Q: The target is a bacterial cupin: MSGPLAAQEAKVTELLSKDLTNLPGKEGLMITVEYPPGSSDPIHRHKAHAFVYVLEGSVVMQVRGGKQVTLTPGQTFYEGPDDVHVVGRNASGTKPAKFVVFLVKDKGAPVVVPAQ

The starting minibinder is: QAYSSRYMKAAWKFEKNPDGLREVIEDMKKNGFSKEEALRFFSFVYGDTPAKEEAKKIIKEVFSQ

Modelled complex:
């Protein structure tokens, strides 16, 4: 395995998942994502409504066709089921960043899928 | 229970390639995933699809060694 530069990958942790019984066929999913310094995501999408809240550090986020934003703790971001997440990266080369995501998605659907 | 993005990328690449998927699962075991952690990861990435069932089958084989 290469050194830190080759191993700078996002880490995703599932916190909880719950059937949303008053919304047939839907579930709520809460995860955290940690970006090591200098890390970035591949282009992806969620077949979901995803609500982001930044916990630590600073992140750069953009959906295709939308404004690129830099977010700090306490700030939020939204991406919907038709959005393609084209920029997701740590804004810092030296400090980690962490955010929580709450997703409303179809039960049994994959959480993240690749996109172009 | 943290999921590295390199495993997510590999799962996407090998979704329809059982030999490649087996290599990913063997690497996960080598790097300290338990059987249960691997099962949860592929449920997360593939959802309730035939790909998850194929991953489950391979996990049982790899972790029985």
């Amino acid at each position: 395995m290469s050194g830190p530069l080759a191993a700078q990958e996002a880490k995703v942790t599932e916190l909880l998942s719950k059937d949303l019984t008053n919304l047939p066929g839907k579930e709520g999913l809460m995860i955290t994502v940690e970006y090591p310094p200098g890390s970035s995501d591949p282009i992806h999408r969620h077949k979901a409504h995803a609500f982001v809240y930044v916990l630590e550090g600073s992140v750069v986020m953009q959906v295709r066709g939308g404004k690129q934003v830099t977010l700090t703790p306490g700030q939020t971001f939204y991406e919907g089921p038709d959005d393609v997440h084209v920029v997701g990266r740590n804004a810092s080369g030296t400090k980690p960043a962490k955010f929580v995501v709450f997703l409303v998605k179809d039960k049994g659907a994959p959480v993240v899928v690749p996109a172009q | 229970q943290a999921y590295s993005s390199r495993y997510m990328k590999a799962a996407w690449k090998f979704e329809k390639n059982p030999d490649g998927l087996r290599e990913v699962i063997e690497d996960m075991k080598k790097n300290g995933f338990s059987k249960e952690e691997a099962l949860r990861f592929f449920s997360f990435v593939y959802g309730d699809t035939p790909a998850k069932e194929e991953a489950k089958k391979i996990i049982k084989e790899v972790f029985s060694q």

A: All structures and binding effects here are model predictions, not experimental findings.

Q: If we change the binder's tryptophan 12 to phenylalanine and valine 45 to methionine, should we expect improvement?

A: No, expect a decline. Binder Trp12 rests against target Pro42, Val112, Val113 and Pro114, while binder Val45 only grazes target Pro110 and Val112. The mutant has no reliable pose, but a smaller ring may cover that nonpolar patch less well. The starting sequence remains the working design.

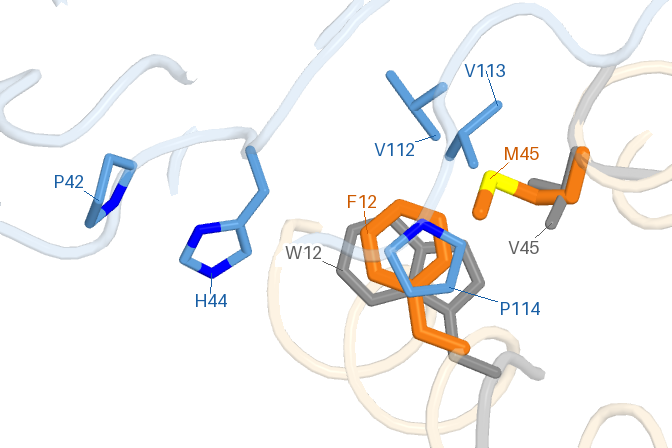
Tryptophan 12 to phenylalanine and valine 45 to methionine, with old side chains gray, new ones orange, and target Pro42, His44 and Val112 to Pro114 blue. Each close-up shows one of several predicted models, with close polar atoms joined by dashes; the text goes by what most predictions agree on, which may be fewer bonds.

Q: With tyrosine 3 to leucine and arginine 6 to leucine, is the binder stronger or weaker than the working design?

A: Much weaker, by prediction. Binder Tyr3 pairs its backbone with target Val12 and leans against it, while binder Arg6 meets target Glu9 through packing and a backbone hydrogen bond. Leucine can make backbone bonds too, so side-chain fit may be responsible, though the mutant's placement is uncertain.

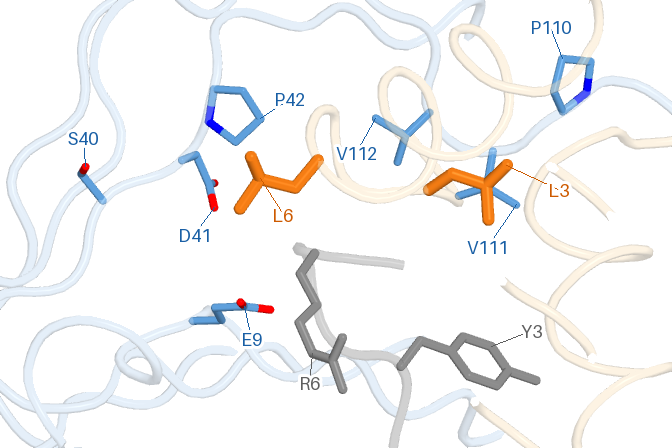
Tyrosine 3 to leucine and arginine 6 to leucine, overlaid on the earlier pose, with target Glu9, Pro42 and Val111.

Q: Do glutamine 1 to phenylalanine, phenylalanine 44 to valine and valine 45 to leucine push affinity up or down?

A: Predicted affinity goes far down. Binder Gln1 and Val45 hardly reach the target, whereas binder Phe44 lies against target Val12 and Val111 and bonds to the latter's backbone. The new contacts are unresolved, but valine is short and a poor helix former, so it may suit position 44 badly.

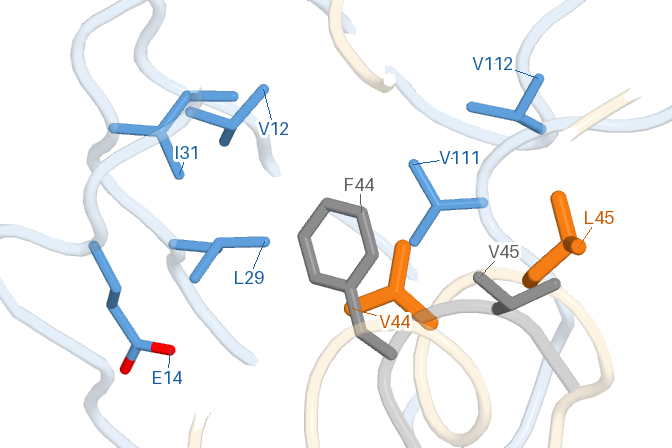
Phenylalanine 44 to valine and valine 45 to leucine, with target Val12, Leu29, Val111 and Val112.

Q: Up, down or flat: binding after glutamine 1 to histidine, tryptophan 12 to phenylalanine and phenylalanine 44 to valine?

A: Sharply down in the model, with no dependable pose. Binder Trp12 and Phe44 both shrink, which plausibly uncovers the target's nonpolar stretch from Val111 to Pro114. Their effects cannot be separated from the change at the lightly touching first residue.

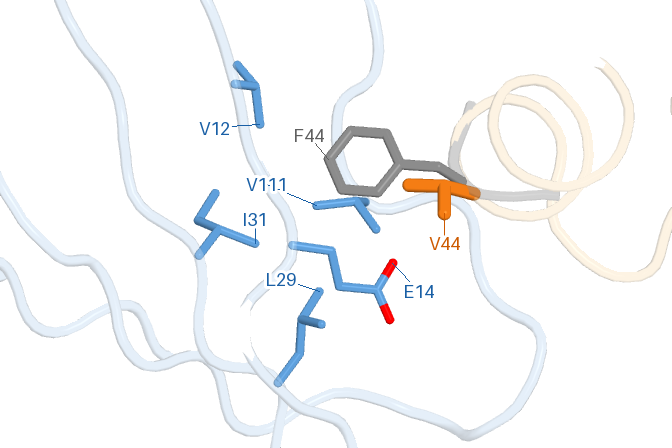
Phenylalanine 44 to valine, overlaid on the earlier pose, with target Val12, Leu29, Ile31 and Val111.

Q: Is binding lower or higher after arginine 6 to alanine and tyrosine 46 to isoleucine?

A: It is predicted to be much lower. Alanine probably cannot reproduce binder Arg6's packing against target Glu9. Binder Tyr46, in the third helix, merely brushes target Pro110 but might support the binder's own fold. Without a trustworthy pose, both ideas are inferences.

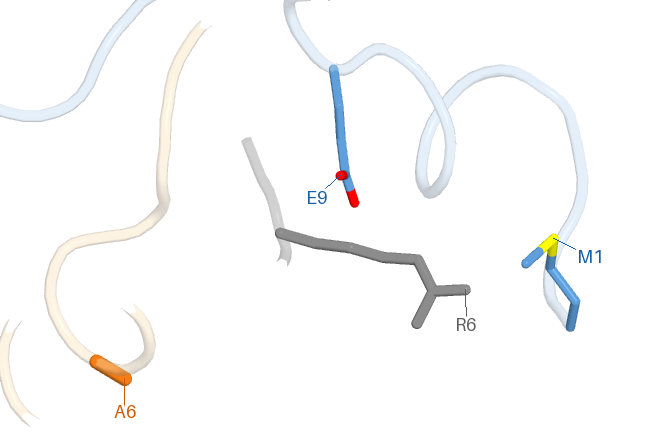
Arginine 6 to alanine, overlaid on the earlier pose, with target Met1 and Glu9.

Q: What happens when the binder carries alanine 2 to asparagine and lysine 9 to aspartate?

A: Binding is expected to deteriorate. Binder Ala2 sits against target Lys11, and binder Lys9 against target Pro42. Where the replacements settle is unclear, but aspartate shortens the side chain and reverses its charge, which may be unwelcome near target Glu9.

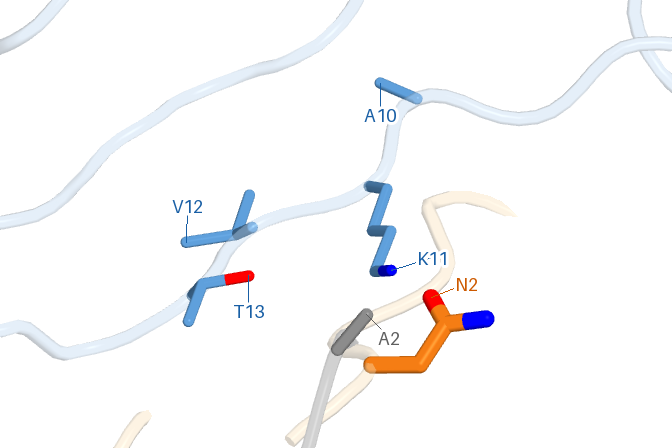
Alanine 2 to asparagine, with target Ala10 to Thr13.

Q: Should we expect improvement from serine 4 to glutamine, methionine 8 to glutamine and tyrosine 46 to phenylalanine?

A: No, expect a large decline. Binder Ser4 hydrogen-bonds to target Glu9, while binder Met8 and Tyr46 only skim target Val12 and Pro110, respectively. The mutant cannot be placed reliably, and these modest contacts do not explain so large a loss.

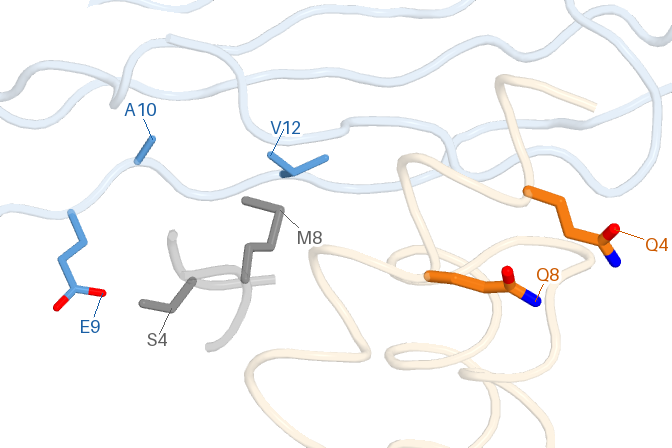
Serine 4 to glutamine and methionine 8 to glutamine, overlaid on the earlier pose, with target Glu9, Ala10 and Val12.

Q: Which describes the mutant with serine 4 to phenylalanine, arginine 6 to glutamate and phenylalanine 44 to valine: stronger or weaker?

A: Far weaker, as modelled. Binder Ser4 and Arg6 both contact target Glu9, so removing a hydroxyl and adding a negative charge could disrupt that site. Valine may also give up binder Phe44's nonpolar packing, although no clear pose emerges.

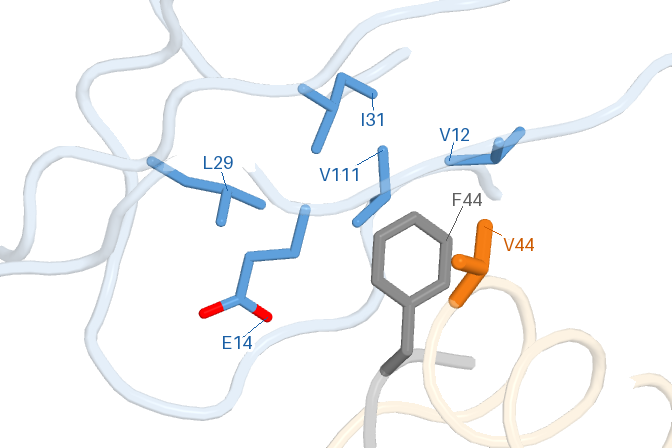
Phenylalanine 44 to valine, with target Val12, Glu14, Leu29, Ile31 and Val111.

Q: Which way does affinity move with alanine 2 to asparagine, tryptophan 12 to arginine and phenylalanine 44 to arginine?

A: Down, the model predicts. Binder Ala2 becomes polar beside target Lys11, and two aromatic residues that cover target valines and prolines become charged. Burying charge there is probably costly, but the new arrangement is uncertain. The working design is still the starting sequence.

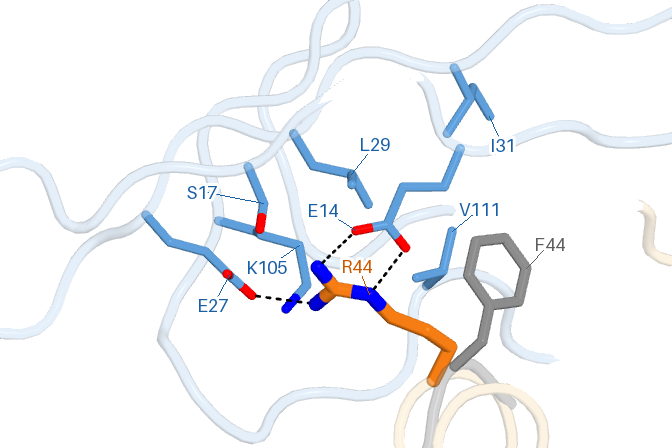
Phenylalanine 44 to arginine, with target Glu14, Glu27, Leu29, Lys105 and Val111.

Q: Up, down or flat after glutamine 1 to phenylalanine, arginine 6 to methionine and phenylalanine 44 to leucine?

A: Predicted binding goes far up. Where Gln1 scarcely touches, binder Phe1 forms a backbone hydrogen bond with target Glu14, apparently extending the strand pairing. Binder Met6 keeps the packing against target Glu9 without the hydrogen bond. Binder Leu44 keeps the backbone bond to target Val111 but loses the ring's packing.

Elsewhere, binder Ala2 now meets target Thr13, binder Met8 meets target Val112, and binder Arg40 forms a salt bridge with target Glu14. No single substitution can take the credit, and all three enter the working design.

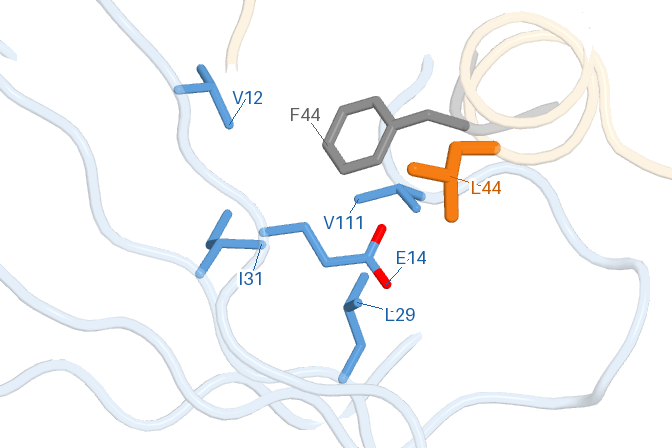
Phenylalanine 44 to leucine, with target Val12, Glu14, Leu29, Ile31 and Val111.

Q: Is binding lower or higher after alanine 2 to serine and valine 45 to alanine?

A: Higher, by prediction. Binder Ser2 retains alanine's contact with target Thr13, adds a hydrogen bond to it and also touches target Lys11. A small hydroxyl seems suited to these polar neighbors. Binder Ala45, like valine, only grazes target Pro110 and Val112, though it may still contribute. Both substitutions join the working design.

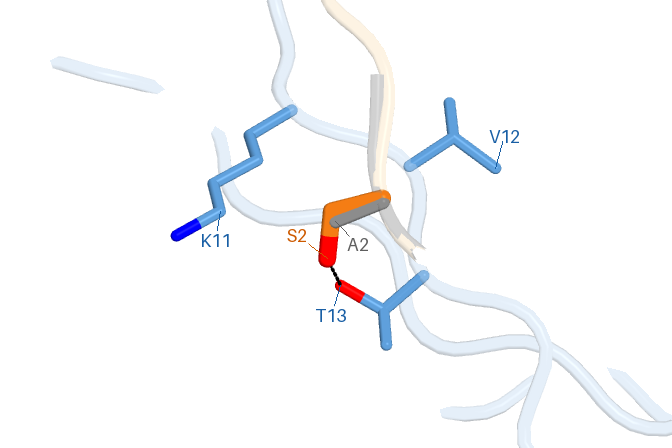
Alanine 2 to serine, with target Lys11, Val12 and Thr13.

Q: What happens with serine 2 to aspartate, serine 4 to glycine and aspartate 27 to asparagine?

A: Modelled binding deteriorates greatly, and the pose becomes uncertain. Aspartate may disturb binder Ser2's bond to target Thr13. Binder Ser4 now only skims target Glu9 and Ala10, but glycine could loosen its strand. Binder Asp27, in the second helix, has no consistent target contact.

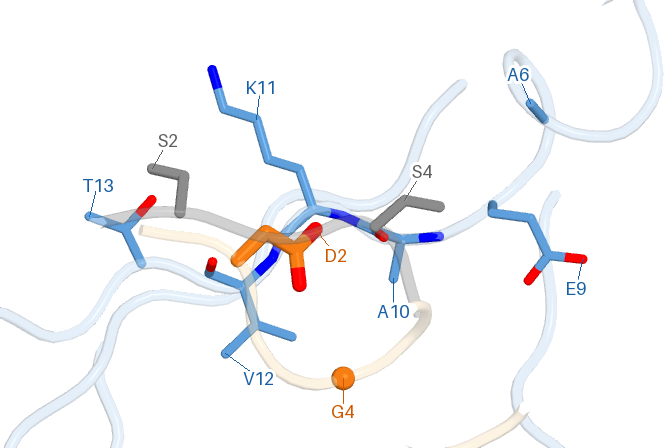
Serine 2 to aspartate and serine 4 to glycine, overlaid on the earlier pose, with target Glu9 to Thr13.

Q: If we introduce phenylalanine 1 to tyrosine, arginine 40 to asparagine and aspartate 48 to glutamine, should the binder improve?

A: No, expect a steep decline. Binder Arg40 forms a salt bridge with target Glu14 and a hydrogen bond with target Ser17, which short, neutral asparagine is unlikely to match. Binder Phe1 and Asp48 make backbone bonds to target Glu14 and Gly108, respectively. The mutant's placement is too doubtful to show whether those survive.

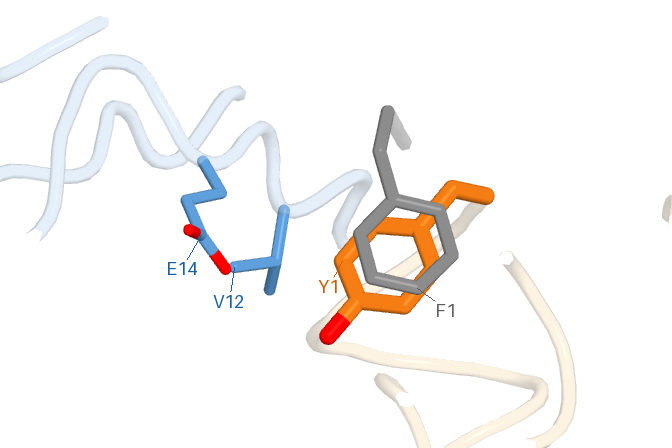
Phenylalanine 1 to tyrosine, overlaid on the earlier pose, with target Val12 and Glu14.

Q: Is the binder stronger or weaker with methionine 6 to arginine, tryptophan 12 to arginine and leucine 44 to arginine?

A: Much weaker in the prediction. Binder Arg6 still lies against target Glu9, but binder Arg12 keeps only target Pro114 from tryptophan's patch, and binder Met8 loses target Val112. Binder Arg44 retains leucine's contacts with target Val111 and gains salt bridges to target Glu14 and Glu27, a hydrogen bond to Ser17 and packing against Leu29. It also approaches the target's positive Lys105. Lost nonpolar coverage and that repulsion may outweigh the gains.

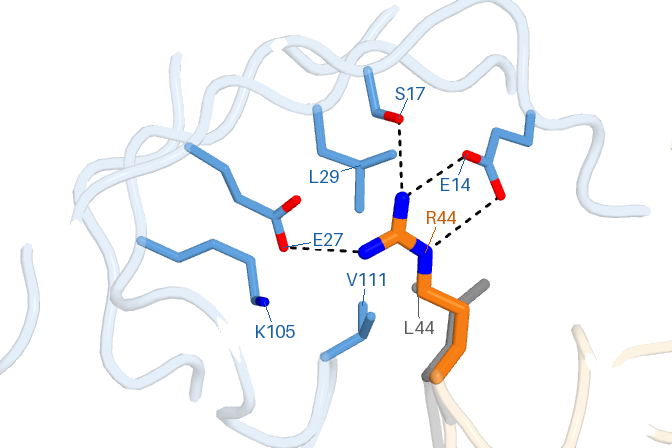
Leucine 44 to arginine, with target Glu14, Ser17, Glu27, Leu29, Lys105 and Val111.

Q: Do serine 2 to arginine, lysine 9 to isoleucine and leucine 44 to alanine push affinity up or down?

A: Computed affinity drops sharply. No convincing pose emerges, but the substitutions endanger binder Ser2's hydrogen bond to target Thr13, the salt bridge that binder Lys9 now makes with target Glu9, and binder Leu44's packing against target Val111.

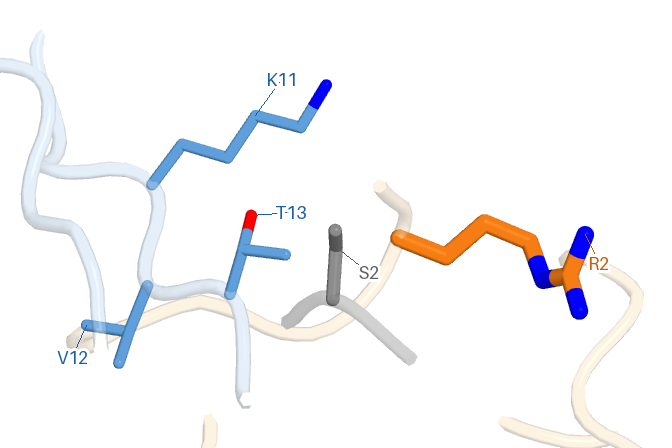
Serine 2 to arginine, overlaid on the earlier pose, with target Lys11, Val12 and Thr13.

Q: Up, down or flat after serine 5 to asparagine and glycine 47 to asparagine?

A: Far down, as modelled. Binder Ser5 hydrogen-bonds to target Glu9 and the backbone of target Ala10, a close fit that asparagine may crowd. Binder Gly47 brushes target Gly108 to Pro110 and may help its own loop turn. The new contacts are unresolved, so either substitution could be responsible.

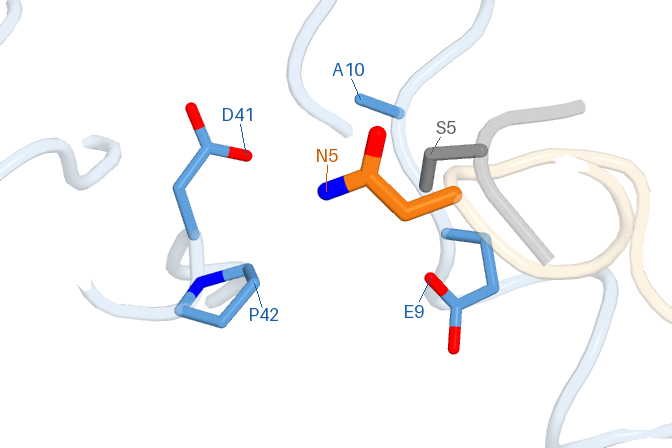
Serine 5 to asparagine, overlaid on the earlier pose, with target Glu9, Ala10, Asp41 and Pro42.

Q: Which design comes out best overall?

A: The one carrying glutamine 1 to phenylalanine, alanine 2 to serine, arginine 6 to methionine, phenylalanine 44 to leucine and valine 45 to alanine. It is predicted to bind far better than the start, with a confidently modelled interface.

Its sequence is: FSYSSMYMKAAWKFEKNPDGLREVIEDMKKNGFSKEEALRFFSLAYGDTPAKEEAKKIIKEVFSQ

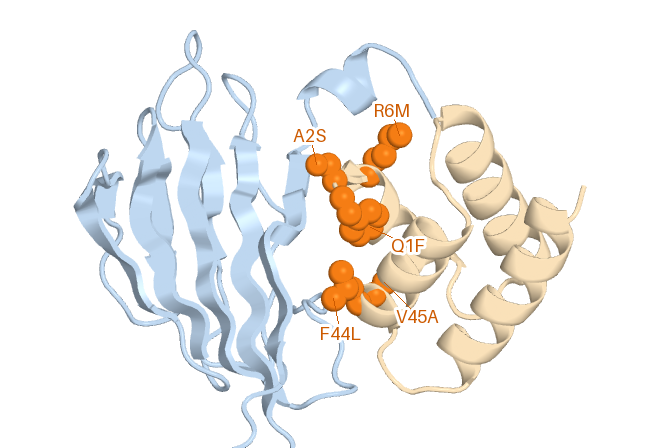
The whole final complex, with the target pale blue, the binder pale orange and side chains that differ from the start as orange spheres.

Q: What does this target want from a binder?

A: The predictions favor backbone pairing along two target stretches: binder Phe1, Tyr3 and Ser5 with target Glu14, Val12 and Ala10, and binder Leu44 and Asp48 with target Val111 and Gly108.

Among binder side chains, they favor small hydroxyls at positions 2 and 5, a broad aromatic at 12 over the target's proline and valine patch, and flexible nonpolar residues at 6, 8 and 44, here two methionines and a leucine. Long positive side chains at binder positions 9 and 40 complement target Glu9 and Glu14.

They disfavor mutants that shrink or charge binder position 12, put valine, alanine or arginine at 44, enlarge the serines at 2 or 5, or remove the positive charges at 9 or 40. Because every mutant combines substitutions, each preference for a single position remains an inference.